Client: What is the target?

Consultant: It is a CBS domain protein from Halobacteria, or possibly one domain of that protein.

The target sequence is: MSEHATLVEEAMTETLEIIQPEETVSTAATEMRRRGLGALLVTTAPPAIVTKSDILDAAADGRDPTTATVEVVMTQPAEAVPPDCPLNEAAAMMTTFDTDHIPVADDDFLGMVSMADITARES

Client: The starting design is a 63-residue minibinder: MDPHAAYYLFRQLLRVAKGGDDPEALEEILKRLEKMPSARKFVKKVKNDPEKFRKKVEGWKKL

Structure prediction before any mutation:
């Protein structure tokens, strides 16, 4: 395992879809559904993410998805893992923070690793 | 800021949980996470559902 440990950079999705922070929760949910994504990159400085979990939490808190914005509900700043993070540690972090996605970054945003990515690599 | 701050605290949390239970160390790390905006939702969920957090800690001991 240690000499063959899978790193998040090996499993991450490098295809990025973005949303502006001032866009509505409804728009974010629509884009996630349309593209089959669980998370979107938010174009703030520094970057953030908005996830299906954030949208669900907003609904549970009684926010109106047609007026609440991404920046109000998103996780910021984006808490990322380094590209050399072992995949099993990323999985543990996902279950701890109740999220299916975590950004991967060094000096730059590199991609996003998902629970689906992790599951696909475990035999 | 440091985008990896929550990750490094999480790694400390894993070490303490796997290292044979030190509830004061666990509590201290959770207090640090609560001060971080990115982890505040996690700490809030732990306070609202302590059973769920206990299950996560037990899972970490199995890793």
């Amino acid at each position: 395992m240690s000499e063959h440990a899978t790193l998040v950079e090996e499993a991450m999705t490098e295809t990025l879809e973005i949303i502006q922070p001032e866009e509505t929760v409804s728009t974010a949910a629509t884009e996630m559904r349309r593209r089959g994504l669980g998370a979107l990159l938010v174009t703030t400085a520094p970057p953030a993410i908005v996830t299906k979990s954030d949208i669900l939490d907003a609904a549970a808190d009684g926010r109106d998805p047609t007026t609440a914005t991404v920046e109000v509900v998103m996780t910021q700043p984006a808490e990322a893992v380094p590209p050399d993070c072992p995949l099993n540690e990323a999985a543990a972090m996902m279950t701890t923070f109740d999220t299916d996605h975590i950004p991967v970054a060094d000096d730059d945003f590199l991609g996003m690793v998902s629970m689906a990515d992790i599951t696909a690599r475990e035999s | 800021m440091d985008p990896h701050a929550a990750y490094y605290l999480f790694r400390q949390l894993l070490r303490v949980a796997k290292g044979g239970d030190d509830p004061e160390a666990l509590e201290e790390i959770l207090k640090r996470l609560e001060k971080m905006p990115s982890a505040r939702k996690f700490v809030k969920k732990v306070k609202n559902d302590p059973e769920k957090f206990r299950k996560k800690v037990e899972g970490w001991k199995k890793l």

Where does it sit?

Consultant: It covers the target's strand and loops around Glu79 to Cys85 and the helix carrying Glu89, Met93 and Phe97. Acidic side chains border a largely nonpolar surface. All structures and effects here are computed, not measured.

Client: Each variant is compared with the reference, the best design so far. Take p.Ala5Pro with p.Phe10Tyr, in the binder's first helix. Ala5 grazes target Glu79, while Phe10 packs against target Ala92, Met93 and Thr96.

Consultant: The pair is predicted to weaken binding, and no reliable pose emerges. Proline may disturb the helix, or the tyrosine hydroxyl may suit the nonpolar patch poorly; the two cannot be separated.

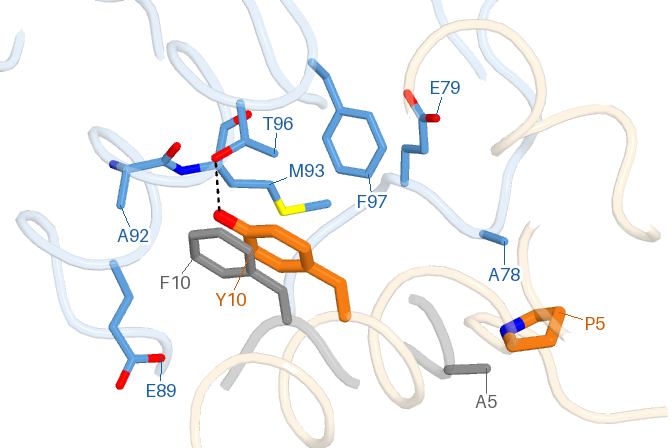
The replacements p.Ala5Pro and p.Phe10Tyr near target Glu79, Ala92, Met93 and Thr96, with old side chains gray, new ones orange and target residues blue. Only one of the repeated predictions is pictured each time, with dashes for its possible hydrogen bonds; only those that persist from model to model count as bonds in the text.

Client: What about p.Pro3Asp, in the opening loop? Pro3 forms a backbone-to-backbone hydrogen bond with target Ala80.

Consultant: This variant is less likely to bind, by the model, and its placement is uncertain. A negative charge near target Glu79 may be unwelcome.

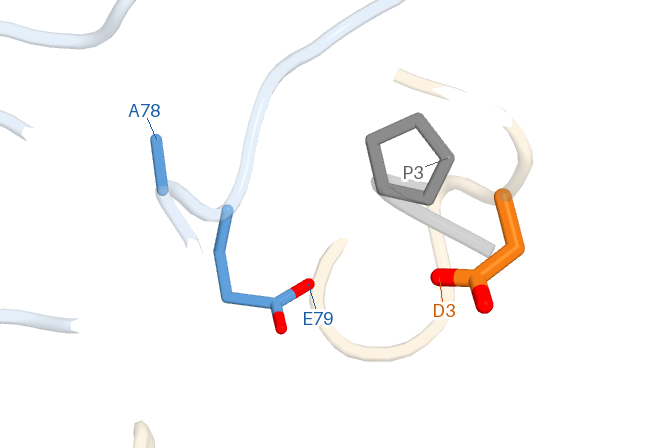
The replacement p.Pro3Asp, overlaid on the reference pose, near target Ala78 and Glu79.

Client: Next door is p.His4Phe. His4 rests on target Ala80, Val81 and Pro82 and hydrogen-bonds to the backbone of Ala105.

Consultant: It is expected to enhance affinity and joins the reference. Phe4 keeps the packing and trades the hydrogen bond for nonpolar contact with Ala105, while binder Phe10 now reaches target Phe97. These small nonpolar target residues probably prefer a hydrophobic partner.

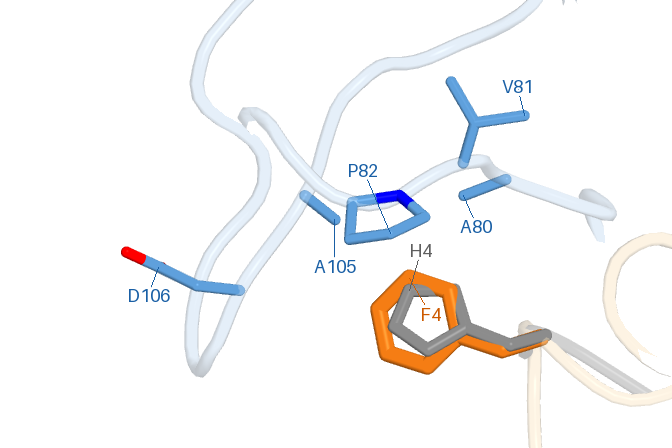
The replacement p.His4Phe beside target Ala80, Val81, Pro82 and Ala105.

Client: How does p.Ala39Leu fare? Ala39, in the third helix, lies against target Phe97.

Consultant: It comes out behind in the prediction, without a dependable pose. There may be too little room for leucine beside that ring.

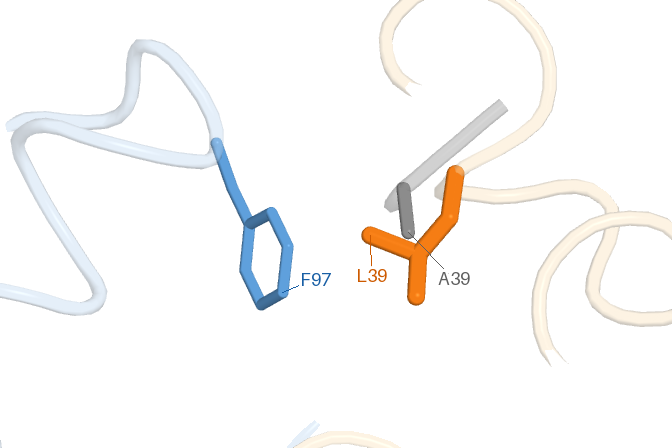
The replacement p.Ala39Leu beside target Phe97.

Client: And p.Pro3His, at the proline whose backbone pairs with target Ala80?

Consultant: It is predicted to be harmless but no improvement, so Pro3 stays. His3 preserves the backbone bond and touches target Phe109. Binder Ala5 and Ala6 gain backbone hydrogen bonds to target Glu79, while binder Ser38 loses its bond there. Proline itself seems dispensable, which points to aspartate as the earlier difficulty.

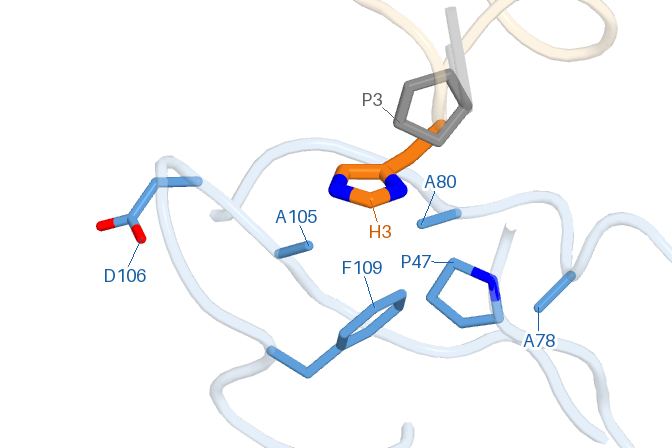
The replacement p.Pro3His near target Ala80, Ala105 and Phe109.

Client: Consider p.Leu63Val. Leu63 ends the binder chain and packs against target Asn88.

Consultant: Binding is predicted to weaken sharply, and the model finds no convincing arrangement. Valine has a shorter reach, but that terminal contact hardly explains so large an effect.

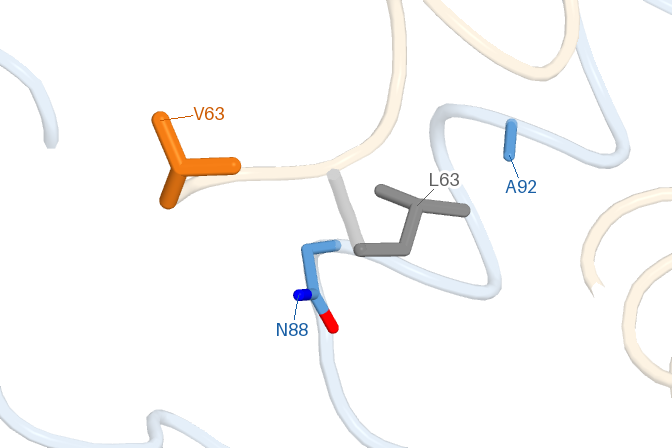
The replacement p.Leu63Val, overlaid on the reference pose, near target Asn88 and Ala92.

Client: What does p.Ala6Leu do? Ala6, in the first helix, leans on target Glu79.

Consultant: The prediction puts it ahead, making it the reference. Leu6 still touches Glu79 and extends to target Met93 and Phe97, apparently filling hydrophobic space that alanine leaves open.

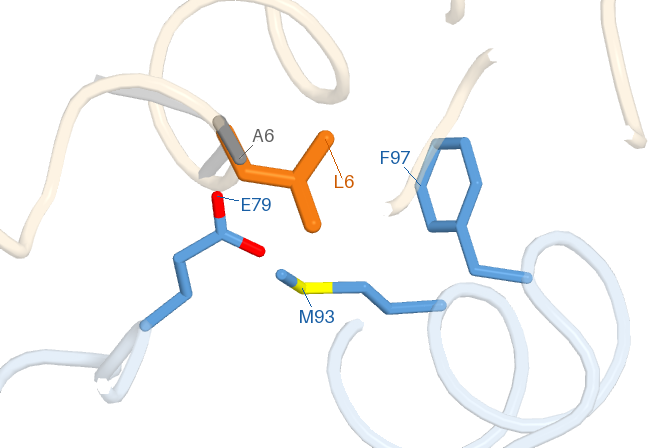
The replacement p.Ala6Leu beside target Glu79, Met93 and Phe97.

Client: Now take p.Phe10Leu with p.Phe42Glu. Phe10 covers target Ala92, Met93, Thr96 and Phe97; Phe42, in the third helix, also meets Thr96 and Phe97.

Consultant: Together they are expected to reduce affinity greatly, leaving no trustworthy pose. Both rings leave the same patch, and a negative charge arrives near target Asp98. Either replacement could be responsible.

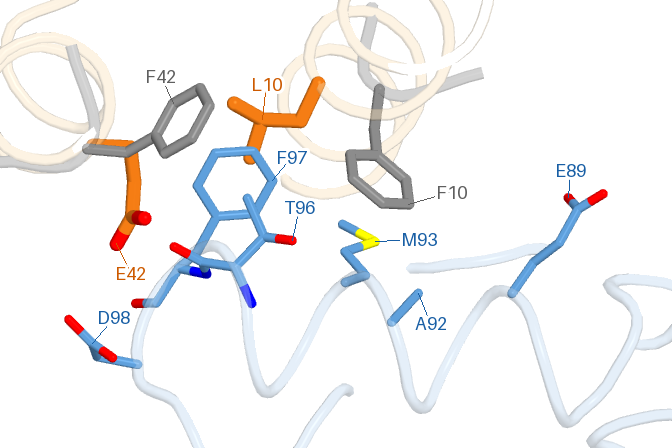
The replacements p.Phe10Leu and p.Phe42Glu, overlaid on the reference pose, near target Met93, Thr96, Phe97 and Asp98.

Client: What of p.Ser38Ala? Ser38, in the third helix, hydrogen-bonds to target Glu79.

Consultant: Predicted binding is about the same, and Ser38 is retained. Ala38 only brushes target Thr75, Glu79 and Phe97. Binder Leu6 gains a backbone hydrogen bond to Glu79, and binder Lys41 a salt bridge with target Asp57, which may offset the lost bond.

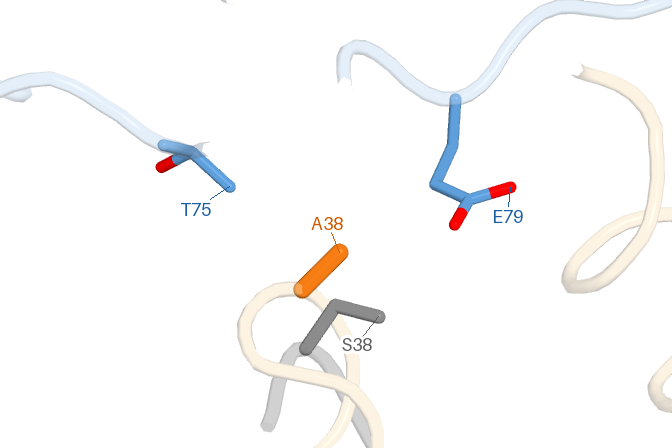
The replacement p.Ser38Ala near target Thr75 and Glu79.

Client: Suppose p.Phe42Ser comes with p.Trp60Asn. Phe42 contacts target Thr96 and Phe97, and Trp60, in the fourth helix, rests on Thr96.

Consultant: That combination is predicted to be harmful. Ser42 hydrogen-bonds to the Thr96 backbone and still touches Phe97, but Asn60 has no lasting contact. Binder Leu63 picks up target Ala92. Small polar groups probably cannot replace the lost aromatic surface, though each replacement's share is unknown.

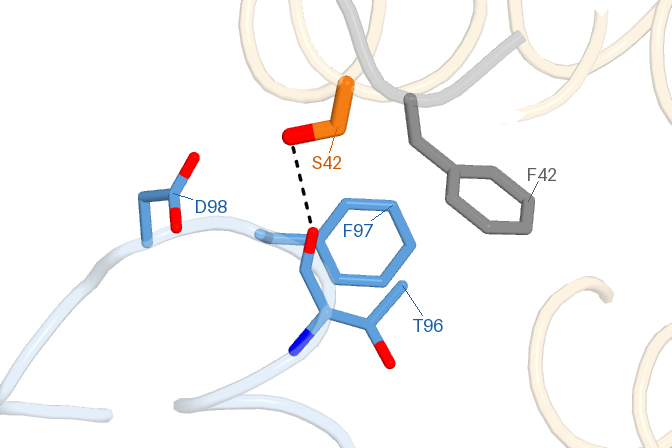
The replacement p.Phe42Ser beside target Thr96, Phe97 and Asp98.

Client: What happens with p.Phe10Val, at the ring spanning target Ala92, Met93, Thr96 and Phe97?

Consultant: By the model, this variant is far less likely to bind, and it has no well-defined pose. Here the effect belongs to position 10 alone. Valine is probably too small to cover the patch, and its branching suits a helix less well.

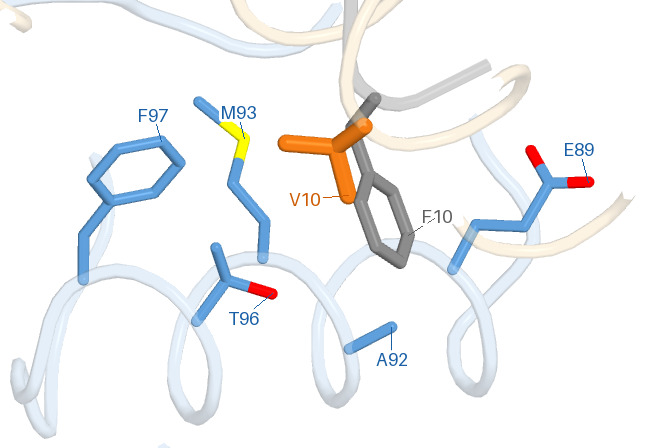
The replacement p.Phe10Val near target Ala92, Met93, Thr96 and Phe97.

Client: How about p.Ala39Gly, where the alanine meets target Phe97?

Consultant: It comes out level in the prediction, so Ala39 remains. Gly39 hardly reaches Phe97, but binder Pro37 settles against target Thr75 and Glu79, and the backbone of binder Ser38 bonds to Glu79. Taken with the leucine result, this suggests that smallness matters more than the methyl contact.

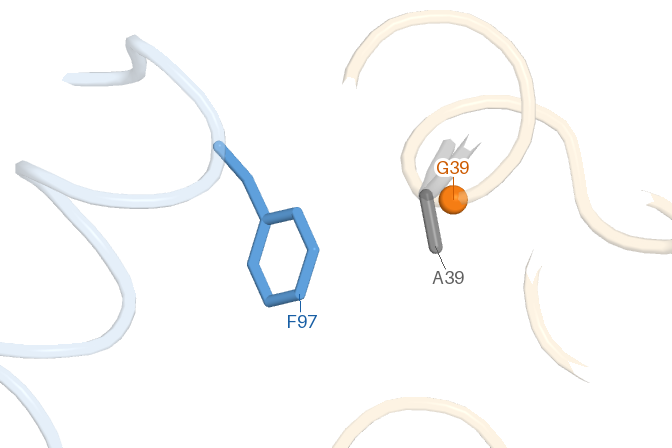
The replacement p.Ala39Gly beside target Phe97.

Client: Then there is p.Phe4Leu. Phe4 lies across target Ala80, Val81, Pro82 and Ala105.

Consultant: Little change in affinity is expected, and the reference keeps Phe4. Leu4 holds those contacts except Ala105. Elsewhere, binder Ser38 packs against target Glu79, and binder Leu33 leaves target Phe97. Hydrophobic bulk seems sufficient here, with or without a ring.

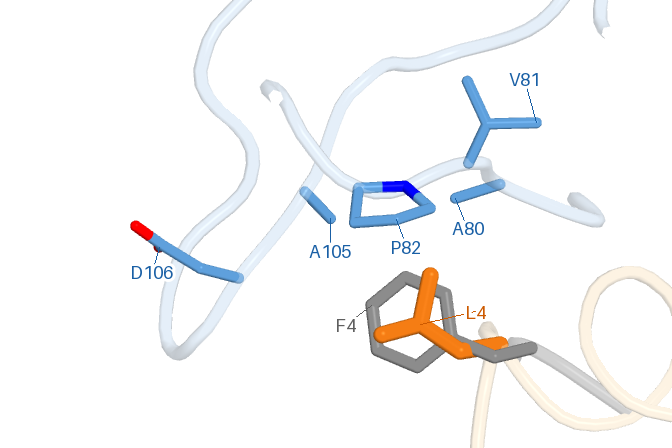
The replacement p.Phe4Leu near target Ala80, Val81, Pro82 and Ala105.

Client: And p.Phe10Arg with p.Arg11Leu? Phe10 sits on the patch around target Met93, and its helix neighbor Arg11 forms a salt bridge with target Glu89.

Consultant: They fall far behind in the prediction, with no credible placement. The pair puts a charge on nonpolar surface and removes a positive partner from Glu89. Both could hurt, and this variant cannot say how much each does.

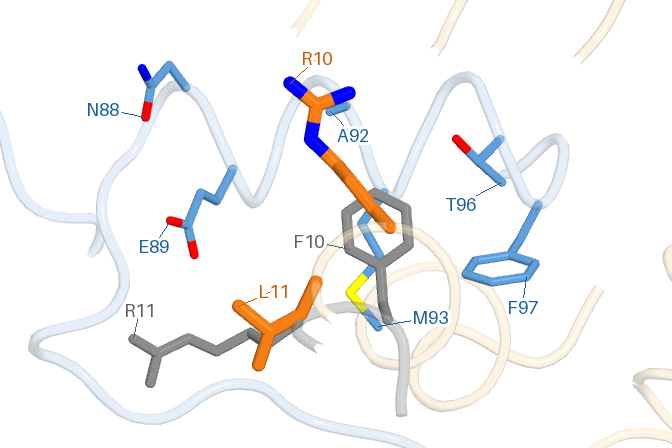
The replacements p.Phe10Arg and p.Arg11Leu, overlaid on the reference pose, near target Glu89, Ala92, Met93 and Phe97.

Client: What about p.Met1Pro? Met1, at the tip of the opening loop, makes no consistent contact with the target.

Consultant: It is predicted to be helpful and is carried forward. Pro1 packs against target Pro46 and Pro77. Its rigid ring may steady the chain end while adding a little nonpolar contact.

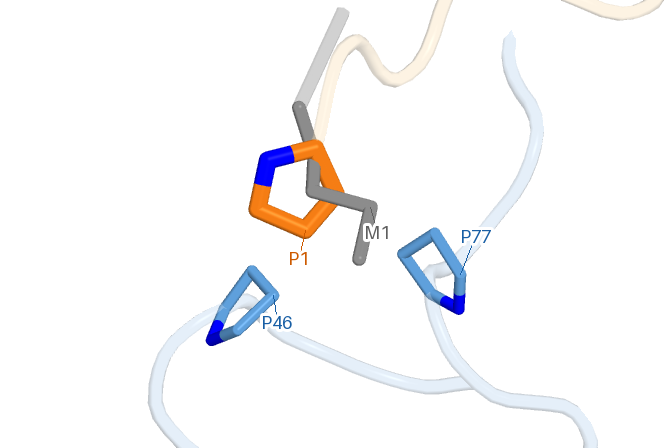
The replacement p.Met1Pro beside target Pro46 and Pro77.

Client: In the same loop is p.Asp2Asn. Asp2 has no stable partner on the target.

Consultant: The predicted effect is neutral, so Asp2 stays. Asn2 just skims target Glu79, and binder Arg11 loses its salt bridge with target Glu89. Position 2 probably contributes little, and that bridge may not be essential.

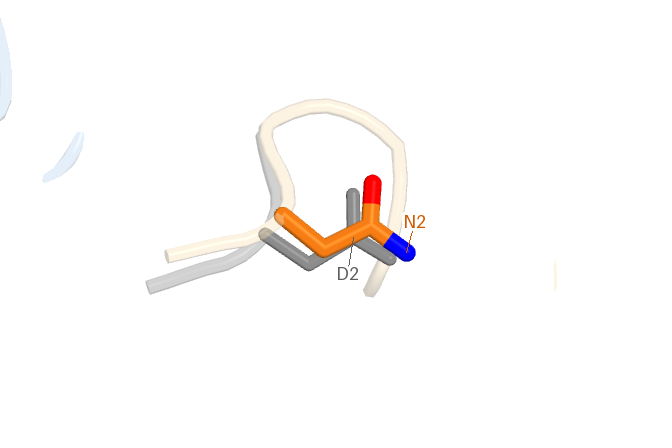
A close-up of the replacement p.Asp2Asn, with no target residue near enough to be drawn.

Client: Consider p.Tyr7Arg with p.Phe53Leu. Tyr7, in the first helix, packs against target Val81, Pro82, Cys85 and Met93. Phe53, in the fourth helix, has no regular target contact.

Consultant: The pair is predicted to strengthen binding, and both enter the reference. Arg7 keeps that packing and adds a salt bridge with target Glu89, while Leu53 stays off the interface. Binder Phe10 also gains contact with Glu89, binder Lys41 pairs with target Asp57, and binder Lys56 bonds to the backbone of target Thr95. Arginine plausibly lays its hydrocarbon stem on the nonpolar surface and offers its charge to the acid, but Leu53 could contribute through the fold.

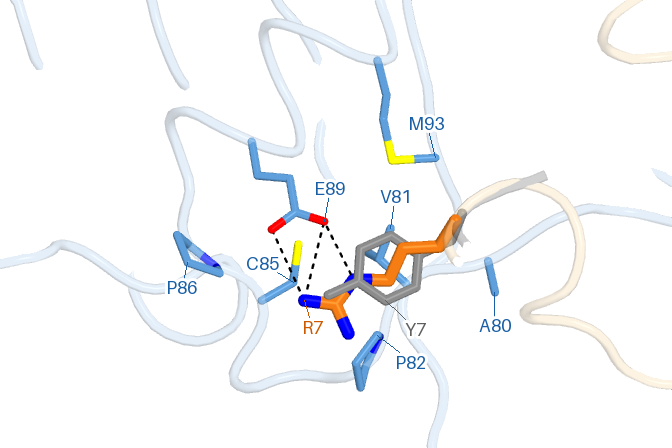
The replacement p.Tyr7Arg beside target Val81, Pro82, Cys85, Glu89 and Met93.

Client: What does p.Arg7Ile do, given that packing and the bridge to target Glu89?

Consultant: It is expected to reduce affinity, so Arg7 stays. Ile7 touches only target Val81 and Met93, the bridge disappears, and binder Phe10 loses Glu89. Reach and a polar tip seem to matter here, although this does not isolate arginine's advantage over tyrosine.

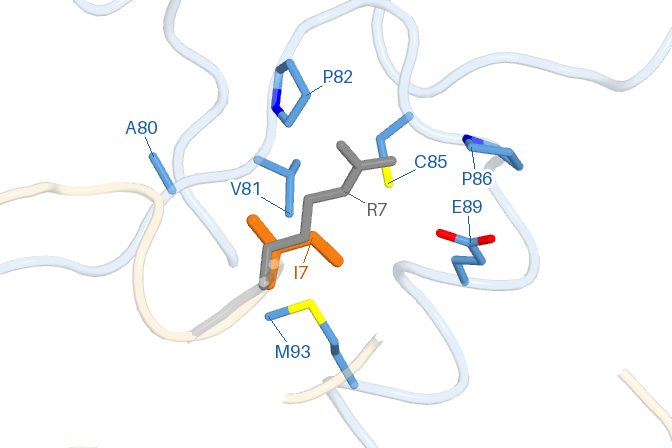
The replacement p.Arg7Ile near target Val81, Pro82, Cys85, Glu89 and Met93.

Client: And p.Met36Ile? Met36, in the loop before the third helix, rests against target Glu79.

Consultant: The model makes this variant less likely to bind, and Met36 is kept. Ile36 scarcely touches Glu79, perhaps because a short, branched side chain cannot follow methionine's flexible path.

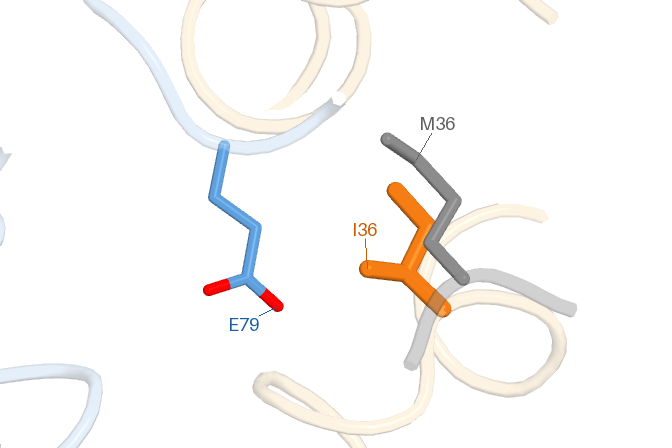
The replacement p.Met36Ile near target Glu79.

Client: Which design is best overall?

Consultant: The one carrying p.Met1Pro, p.His4Phe, p.Ala6Leu, p.Tyr7Arg and p.Phe53Leu. It comes out far ahead of the start in the prediction, with a confidently modelled interface.

Its sequence is: PDPFALRYLFRQLLRVAKGGDDPEALEEILKRLEKMPSARKFVKKVKNDPEKLRKKVEGWKKL

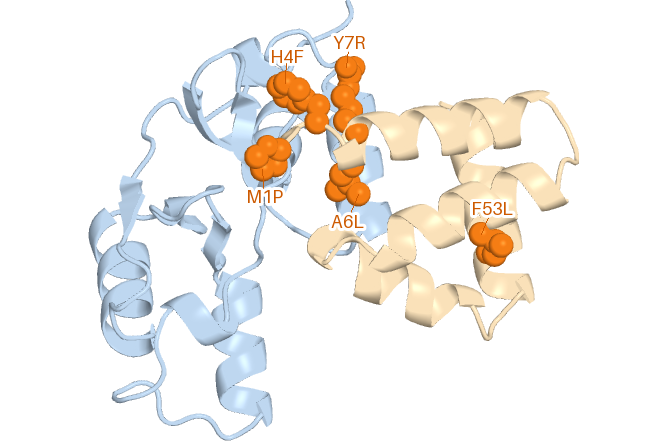
The final complex, with the target pale blue, the binder pale orange and side chains that differ from the start shown as orange spheres.

Client: So what does this target want from a binder?

Consultant: The predictions favor broad hydrophobic cover around target Met93, Thr96 and Phe97, supplied by binder Phe10 and Leu6. Binder Phe42 and Trp60 appear to support it, though neither is changed alone. Position 4 suits phenylalanine or leucine against target Ala80 to Pro82, and position 7 suits a long side chain that packs and also reaches target Glu89, as arginine does.

At the edges, they favor proline at binder position 1, a backbone hydrogen bond from position 3 to target Ala80, methionine at 36, a small residue at 39 and leucine at 63. Binder Arg11, Lys41 and Lys45 complement target Glu89, Asp57 and Asp98 in the model, though their separate value is unproven.

The predictions argue against shrinking Phe10, stripping the aromatic pair at 42 and 60, crowding position 39, placing aspartate at 3, or using short, branched side chains at 7, 36 and 63.